Shaping a nanobody against a Streptomyces epimerase/dehydratase

A tryptophan sits beside an arginine in a loop of our target, an NAD-dependent epimerase/dehydratase family protein from Streptomyces. That loop, with nearby strands and helices, forms the site facing our binder, a 122-residue nanobody. Every structure here, and every verdict on whether binding rises, falls or holds, is computed rather than measured.

Target sequence: MSVLRPHLVYGPGDRWFVPALALLARRVPTWSRGPSALGSVVHVDDLARAVSALAVPDGPSGTDGVYHVAHPRPEPMREVVATVCRELGTPPPDGAVPVEEFRSLTARALPGLSEHQVDLIVQDHWYDTSRVWRDAGVTPGAGFRERFTDCSDWYRDHLSGLPARE

Starting nanobody: QVQLVESGGGLVQAGASLRLSCAASGSISDSYIILMGWYRQAPGKQRELVAAILSASGSTNYADSVKGRFTISRDRAKNMVYLQMNSLKPEDTAVYYCNFLAFGPFSAHGSWGQGTQVTVSS

Computed backbone of the complex, before any changes:
Amino acid sequence: MSVLRPHLVYGPGDRWFVPALALLARRVPTWSRGPSALGSVVHVDDLARAVSALAVPDGPSGTDGVYHVAHPRPEPMREVVATVCRELGTPPPDGAVPVEEFRSLTARALPGLSEHQVDLIVQDHWYDTSRVWRDAGVTPGAGFRERFTDCSDWYRDHLSGLPARE
Amino acid sequence: QVQLVESGGGLVQAGASLRLSCAASGSISDSYIILMGWYRQAPGKQRELVAAILSASGSTNYADSVKGRFTISRDRAKNMVYLQMNSLKPEDTAVYYCNFLAFGPFSAHGSWGQGTQVTVSS
């Protein structure tokens, strides 16, 4: 049986990824110094279209049976965070600190994030995802920066309905 | 942990109808669900999509071999998905699997049922 590995999923229903970025920007309002990490992100509708169209090959286990599912172009995570902040009305990060200081500040401010989840923001974590789109025969939609505005009302409503948190 | 249970399979004559049901155990919010679908696997063949409903758009997708004969539907209140199979043919013989794809932390996760056998005799 093939294994589908979706990467950072955003869009209506995402109670974890984009909300965590918005909260992080408020509590740790600085960048991690250095070039922006690249991440693989996927809109929930594109994920659903690819999964529903994909023929599941009867192949061996392991890497031959794995599909990484994300938009074909990795996104700079700074641009992802900046887009979230702009669309949700959260002040964007300013300045930069060394990555180890950023990790320490983040661990203090959001103790519920795992080290791996922080790594998704500050280290390159992207994949060649051309195989899933070719095999599914589906054209992905626009990338995060163009498409996020279509979701912003959902995120504003979701975040406004949450109890206050420190 | 969501567990999926298929029901409604069986042995039928060609031309008959069956209705498959899939229930999700436990409490899963409709708003977490990305996709619900049915796949099938005949002996010695690859598992293939039969039908799917995309939660966000409500759009359905069908394999060409079942278009016009099979209909996928859902009950949002009960988190149930159904497959109405009309005009069954011997080539529809397979184990039918229910699949839910849902949001989880920073990603999405699929769940599969254990399958229900459909056998169509000539």

Residues are numbered sequentially along each chain, with no antibody numbering scheme. Each step makes one or more swaps in the running best, initially the starting nanobody, and is compared with it.

1. How would you classify serine in place of Leu101, aspartate in place of Phe103 and leucine in place of Gly104: enhancing, neutral or detrimental? Severely detrimental to predicted affinity. In the binder's CDR3 loop, Leu101 rests on target Leu47 and Val51, Phe103 lies against Val9, Val44 and the loop around Gly13, and Gly104 grazes target Trp16. The variant cannot be placed reliably. Lost hydrophobic packing is a plausible cause, but no single swap can be blamed.

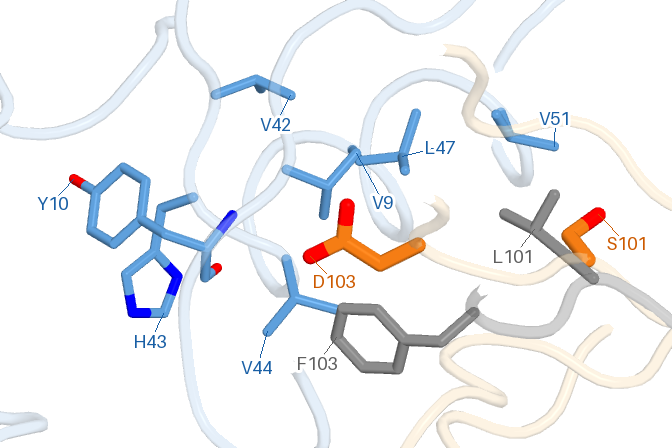
Aspartate in place of Phe103 and serine in place of Leu101, overlaid on the earlier pose near target Val9, Val44, Leu47 and Val51, with old side chains gray, new ones orange and target residues blue. Each close-up shows one of several predicted models, with close polar atoms joined by dashes; the text goes by what most predictions agree on, which may be fewer bonds.

2. Plainly, does phenylalanine in place of Ala108 help or harm? It harms predicted binding badly. The small CDR3 alanine sits against target Pro6, whereas the ring finds no lasting contact, and the binder loses hydrogen bonds to target Arg15 and Val51. The ring may simply not fit there.

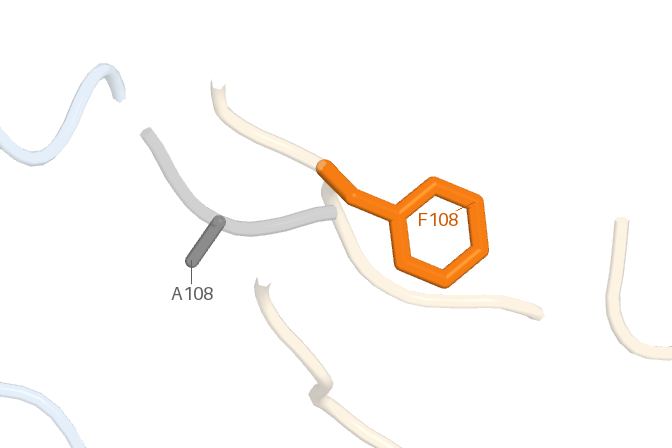
Phenylalanine in place of Ala108, with the old binder overlaid on the new pose and no target residue near enough to draw.

3. If I may ask, does isoleucine in place of Ala108 reduce the binder's hold? No, the predicted hold is about the same. Isoleucine keeps target Pro6 and reaches Val9 and Leu47, while other CDR3 contacts with target Leu8 and Pro12 drop away. Gains and losses may cancel, and we keep alanine.

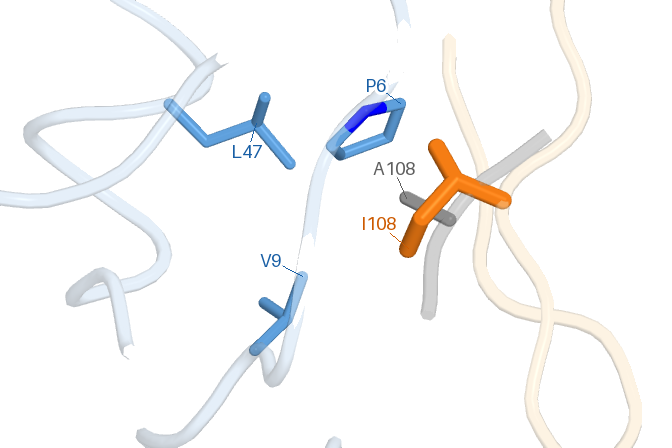
Isoleucine in place of Ala108, with target Pro6, Val9 and Leu47.

4. Would you say histidine in place of Pro105 weakens or strengthens the grip? It greatly weakens the modelled grip. This CDR3 proline leans on target Trp16, and with histidine no dependable pose emerges. Proline restricts the backbone, so it may help shape the loop in this version of the binder.

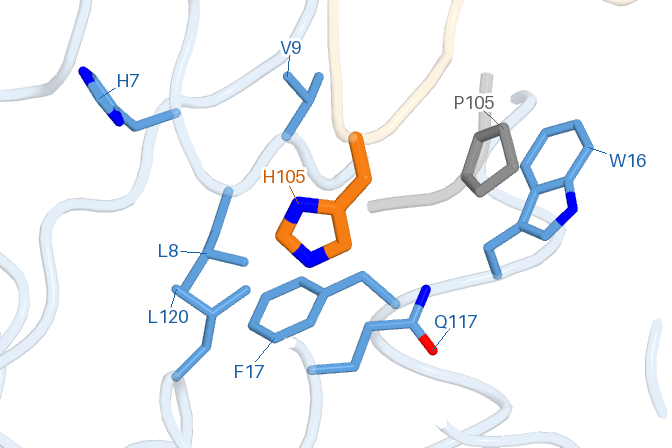
Histidine in place of Pro105, overlaid on the earlier pose near target Leu8, Trp16 and Phe17.

5. Is glycine in place of Ser107 enhancing, neutral or detrimental? Detrimental, by the computed result. The CDR3 serine hydrogen-bonds to the backbone of target Pro6, while glycine only brushes His7 and Val9. Removing the hydroxyl probably costs an anchor, and glycine may also loosen the loop.

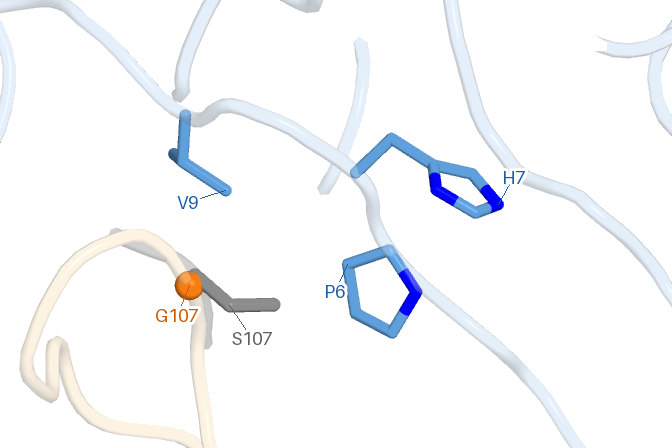
Glycine in place of Ser107, with target Pro6, His7 and Val9.

6. Does methionine in place of Phe103 help or harm? Neither, really, in the prediction. Methionine retains target Val9, Gly13, Asp14 and Val44, though it lets go of Pro12 and Trp16. A long, flexible side chain can apparently stand in for the aromatic ring. The starting design remains the running best.

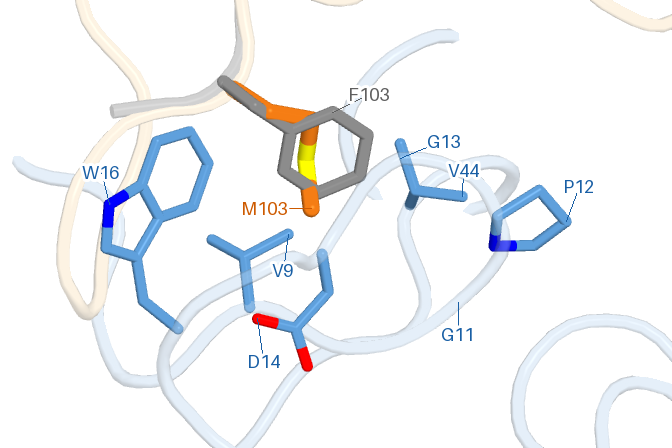
Methionine in place of Phe103, with target Val9, Gly13, Asp14, Trp16 and Val44.

7. Do glutamine in place of Tyr32, histidine in place of Ala56 and leucine in place of Phe106 reduce the hold? Yes, the predicted hold falls sharply. In CDR1, glutamine keeps target Trp16 but loses Arg15; in CDR2, histidine newly reaches target Pro12. In CDR3, Phe106 occupies a pocket of target Leu8, Trp16, Phe17, Ala20, Leu113 and Gln117, whereas leucine meets only His116. Vacating that pocket looks costly, although the swaps are not separated.

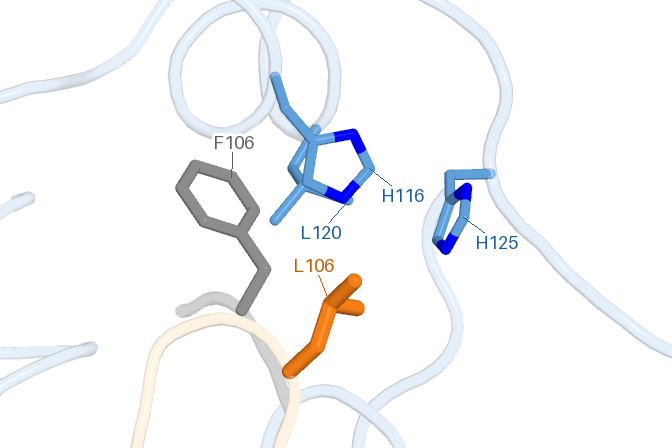
Leucine in place of Phe106, with the old binder overlaid on the new pose near target His116, Leu120 and His125.

8. Can you tell me whether histidine in place of Pro105, tryptophan in place of Phe106 and glutamine in place of Gly110 weaken or strengthen the grip? They strengthen the predicted grip, and all three enter the running best. Trp106 keeps the pocket contacts, extends to target Leu120 and Ile121, and hydrogen-bonds to the backbone of Trp16, while its own backbone pairs with target Val9. Gln110 reaches target Leu4, where glycine had no stable partner, and His105 gives up proline's contact with Trp16. The larger ring and its NH donor plausibly suit the pocket, but the credit belongs to the group. Notice that the histidine that fares so badly alone is tolerated in this company.

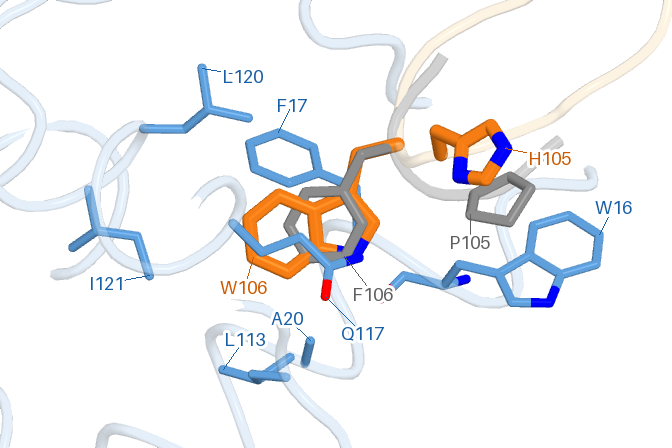
Tryptophan in place of Phe106 and histidine in place of Pro105, with target Trp16, Phe17, Gln117, Leu120 and Ile121.

9. How would you class aspartate in place of Ser31, proline in place of Leu35 and arginine in place of Gln110? As strongly detrimental to predicted affinity. In CDR1, Ser31 skims the target loop around Arg15 and Leu35 skims the helix around Val51, while Gln110 rests on target Leu4. The variant has no trustworthy pose. Proline could distort the binder's backbone, but the contacts cannot identify the cause.

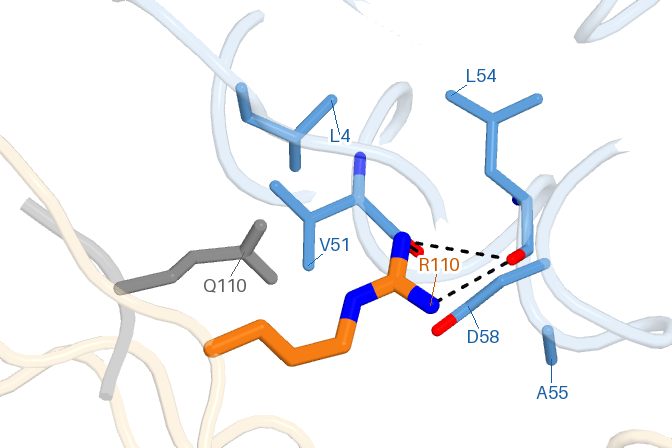
Arginine in place of Gln110, with target Leu4, Val51, Leu54, Ala55 and Asp58.

10. Put simply, does alanine in place of Phe103 help or harm? It harms computed binding. The ring covers target Val9, Gly13, Asp14, Trp16 and Val44, whereas alanine scarcely reaches Val9 and Trp16. Together with the methionine result, this suggests that the position needs reach more than aromaticity.

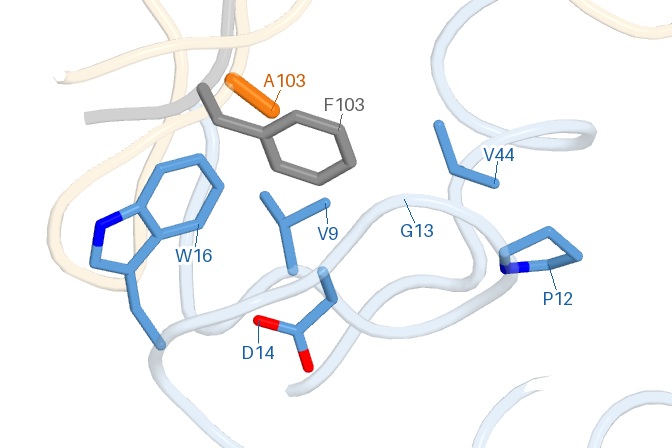
Alanine in place of Phe103, with target Val9, Gly13, Trp16 and Val44.

11. May I ask whether glycine in place of Ala52, valine in place of Leu54 and aspartate in place of Gln110 reduce the hold? Yes, the modelled hold is much reduced. The original CDR2 residues lightly touch target Ser52 and Ala48, and Gln110 meets target Leu4. No reliable pose survives the swaps. A charge beside leucine or a less stable CDR2 might be responsible, but both are guesses.

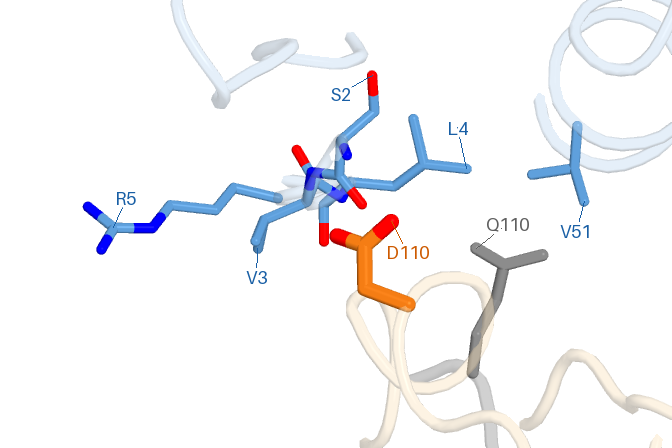
Aspartate in place of Gln110, overlaid on the earlier pose near target Leu4, Arg5 and Val51.

12. Does leucine in place of Trp106 weaken or strengthen the grip? It weakens the predicted grip. Leucine preserves the backbone pairing with target Val9 and still touches Trp16, Phe17 and Gln117, but loses the rest of the pocket and the hydrogen bond to Trp16. This lone swap supports the idea that tryptophan's side chain matters in its own right.

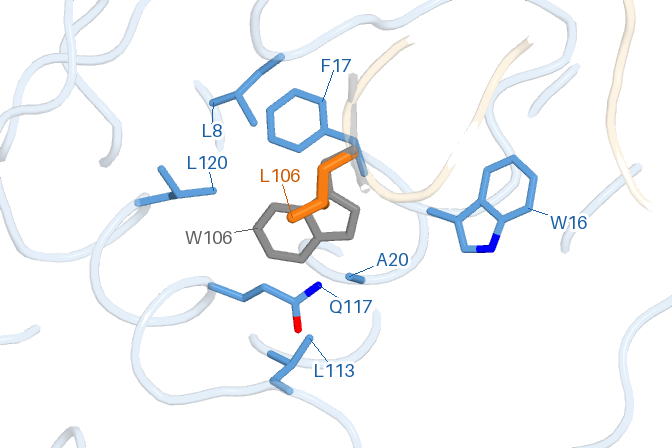
Leucine in place of Trp106, with target Leu8, Trp16, Phe17, Gln117 and Leu120.

13. Are tyrosine in place of Leu35, leucine in place of Trp106 and valine in place of Ala108 enhancing, neutral or detrimental together? Detrimental to expected affinity. Tyr35 settles against target Ala48, Val51 and Ser52, which Leu35 only skims, and Val108 adds target Leu47. However, Leu106 retains just Trp16 and Gln117 of the pocket, the pose shifts, and Ser107 loses its bond to target Pro6. Extra packing elsewhere seems unable to compensate.

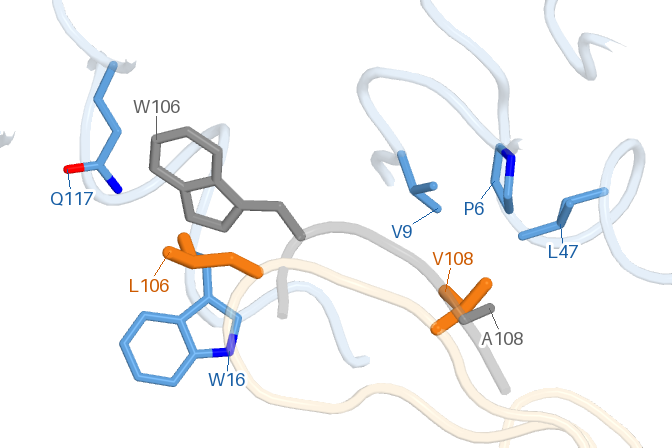
Leucine in place of Trp106 and valine in place of Ala108, with the old binder overlaid on the new pose near target Pro6, Trp16, Leu47 and Gln117.

14. Does methionine in place of Ile34 help or harm? It harms predicted binding. This CDR1 position keeps target Val44 and gains Leu47, while binder Gln46 loses target Pro57. The contacts do not really explain the decline, and they show that touching more of the target is no guarantee of improvement.

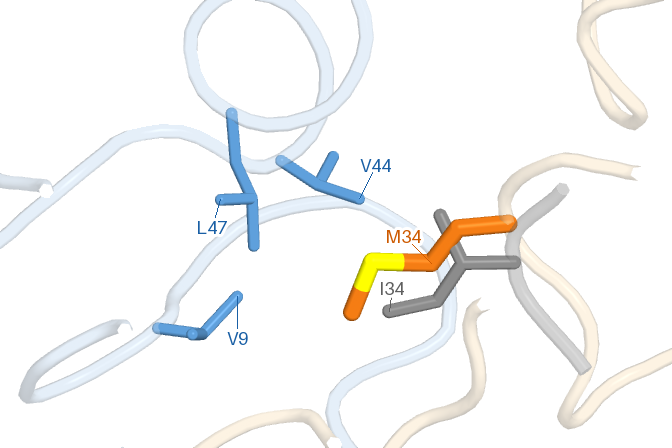
Methionine in place of Ile34, with target Val9, Val44 and Leu47.

15. Would you expect arginine in place of Phe103 to reduce the hold? The predicted hold becomes firmer, and arginine joins the running best. It stays against target Gly13 and Trp16, gives up packing with Val9, Asp14 and Val44, and hydrogen-bonds to the backbone of Pro12. Arginine offers length, as phenylalanine and methionine do, plus a tip that can donate to a backbone carbonyl. That combination probably suits this target loop.

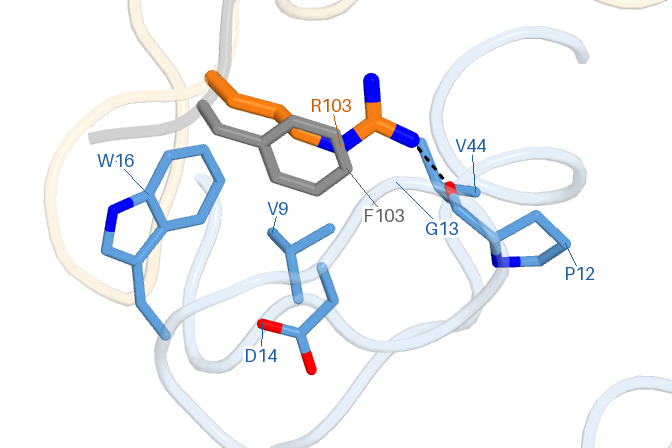
Arginine in place of Phe103, with target Pro12, Gly13, Asp14 and Trp16.

16. Could you advise me whether isoleucine in place of Ala102, phenylalanine in place of Arg103 and phenylalanine in place of Trp106 weaken or strengthen the grip? They weaken the computed grip. Binder position 102 makes no stable contact either way. Phe103 recovers its former packing but lacks the bond to target Pro12, and Phe106 loses target Leu120, Ile121 and the bond to Trp16. The missing hydrogen bonds may matter, though we cannot divide the cost among the swaps.

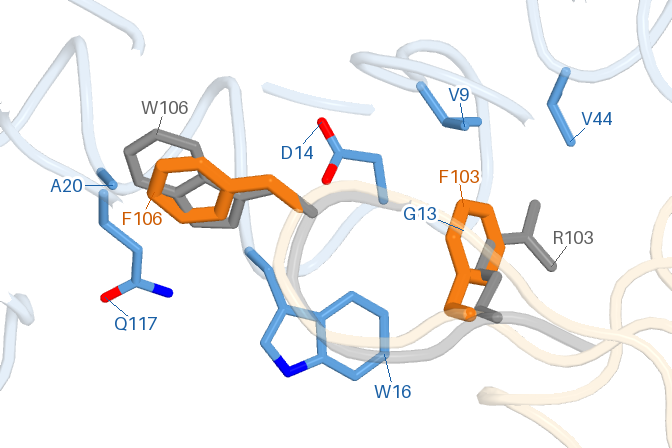
Phenylalanine in place of both Arg103 and Trp106, with target Val9, Gly13, Trp16, Ala20 and Gln117.

17. Where would you put aspartate in place of Tyr32: enhancing, neutral or detrimental? Enhancing for predicted affinity, so the running best takes it on. Tyrosine lies against target Trp16, whereas aspartate forms a salt bridge with neighbouring Arg15. Pairing with that positive charge appears to be worth more than the ring's packing.

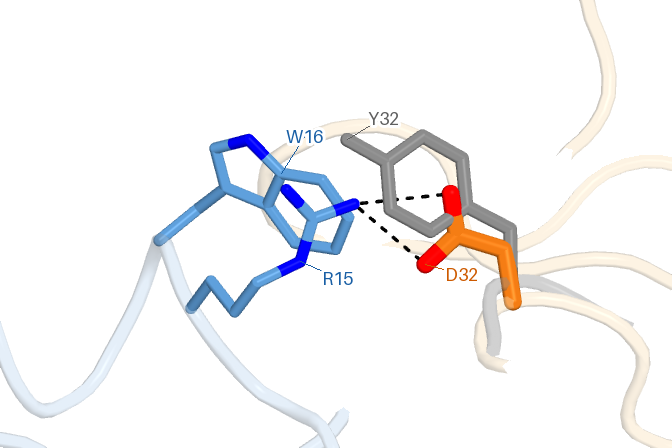
Aspartate in place of Tyr32, with target Arg15 and Trp16.

18. Tell me plainly, does glycine in place of Ser107 help or harm the present design? It harms predicted binding severely. Serine now hydrogen-bonds to the backbones of target Pro6 and His7, while glycine merely grazes His7 and Val9. The binder's framework also loses contacts with target Ala55, Val56 and Pro57, which suggests that this serine helps seat the whole nanobody.

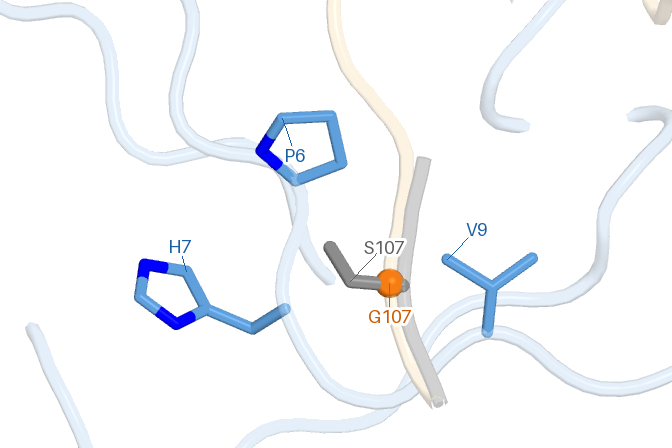
Glycine in place of Ser107, beside target Pro6, His7 and Val9.

The best design overall comes from step 17. It carries Asp32, Arg103, His105, Trp106 and Gln110, is predicted to bind far better than the start, and has a confidently modelled interface.

Final nanobody: QVQLVESGGGLVQAGASLRLSCAASGSISDSDIILMGWYRQAPGKQRELVAAILSASGSTNYADSVKGRFTISRDRAKNMVYLQMNSLKPEDTAVYYCNFLARGHWSAHQSWGQGTQVTVSS

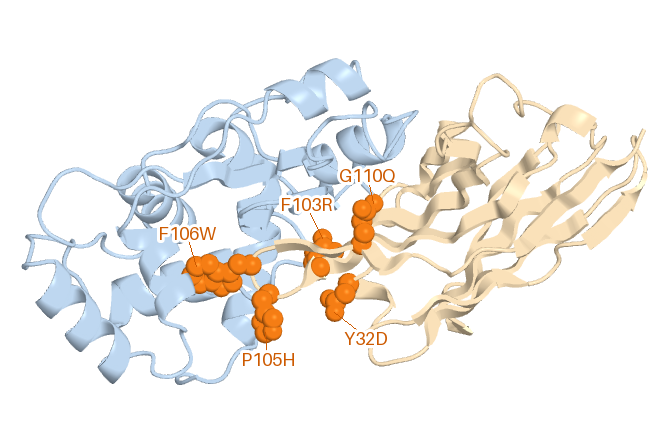
The final complex, with the target pale blue, the binder pale orange and side chains that differ from the start as orange spheres.

So what does this target want from a binder? The predictions favor a CDR3 that combines pocket filling with hydrogen bonds to the target's backbone. That means tryptophan at 106 for the largely hydrophobic pocket around target Trp16, Phe17 and Leu120, and serine at 107 for target Pro6 and His7. Position 103 needs a long side chain, with arginine the best of those tried. In CDR1, aspartate at 32 complements target Arg15, and isoleucine is preferred to methionine at 34. Binder Leu101 and Leu54 rest on target Leu47 and Ala48, while the framework meets the stretch from target Ala55 to Gly59. His105 and Gln110 come along with Trp106, with no separate benefit established.

The predictions argue against alanine at 103, leucine at 106, glycine at 107 and phenylalanine at 108, where alanine or isoleucine will do. They also disfavor histidine at 105 as a lone swap in the starting loop, so judge each swap alongside its neighbours.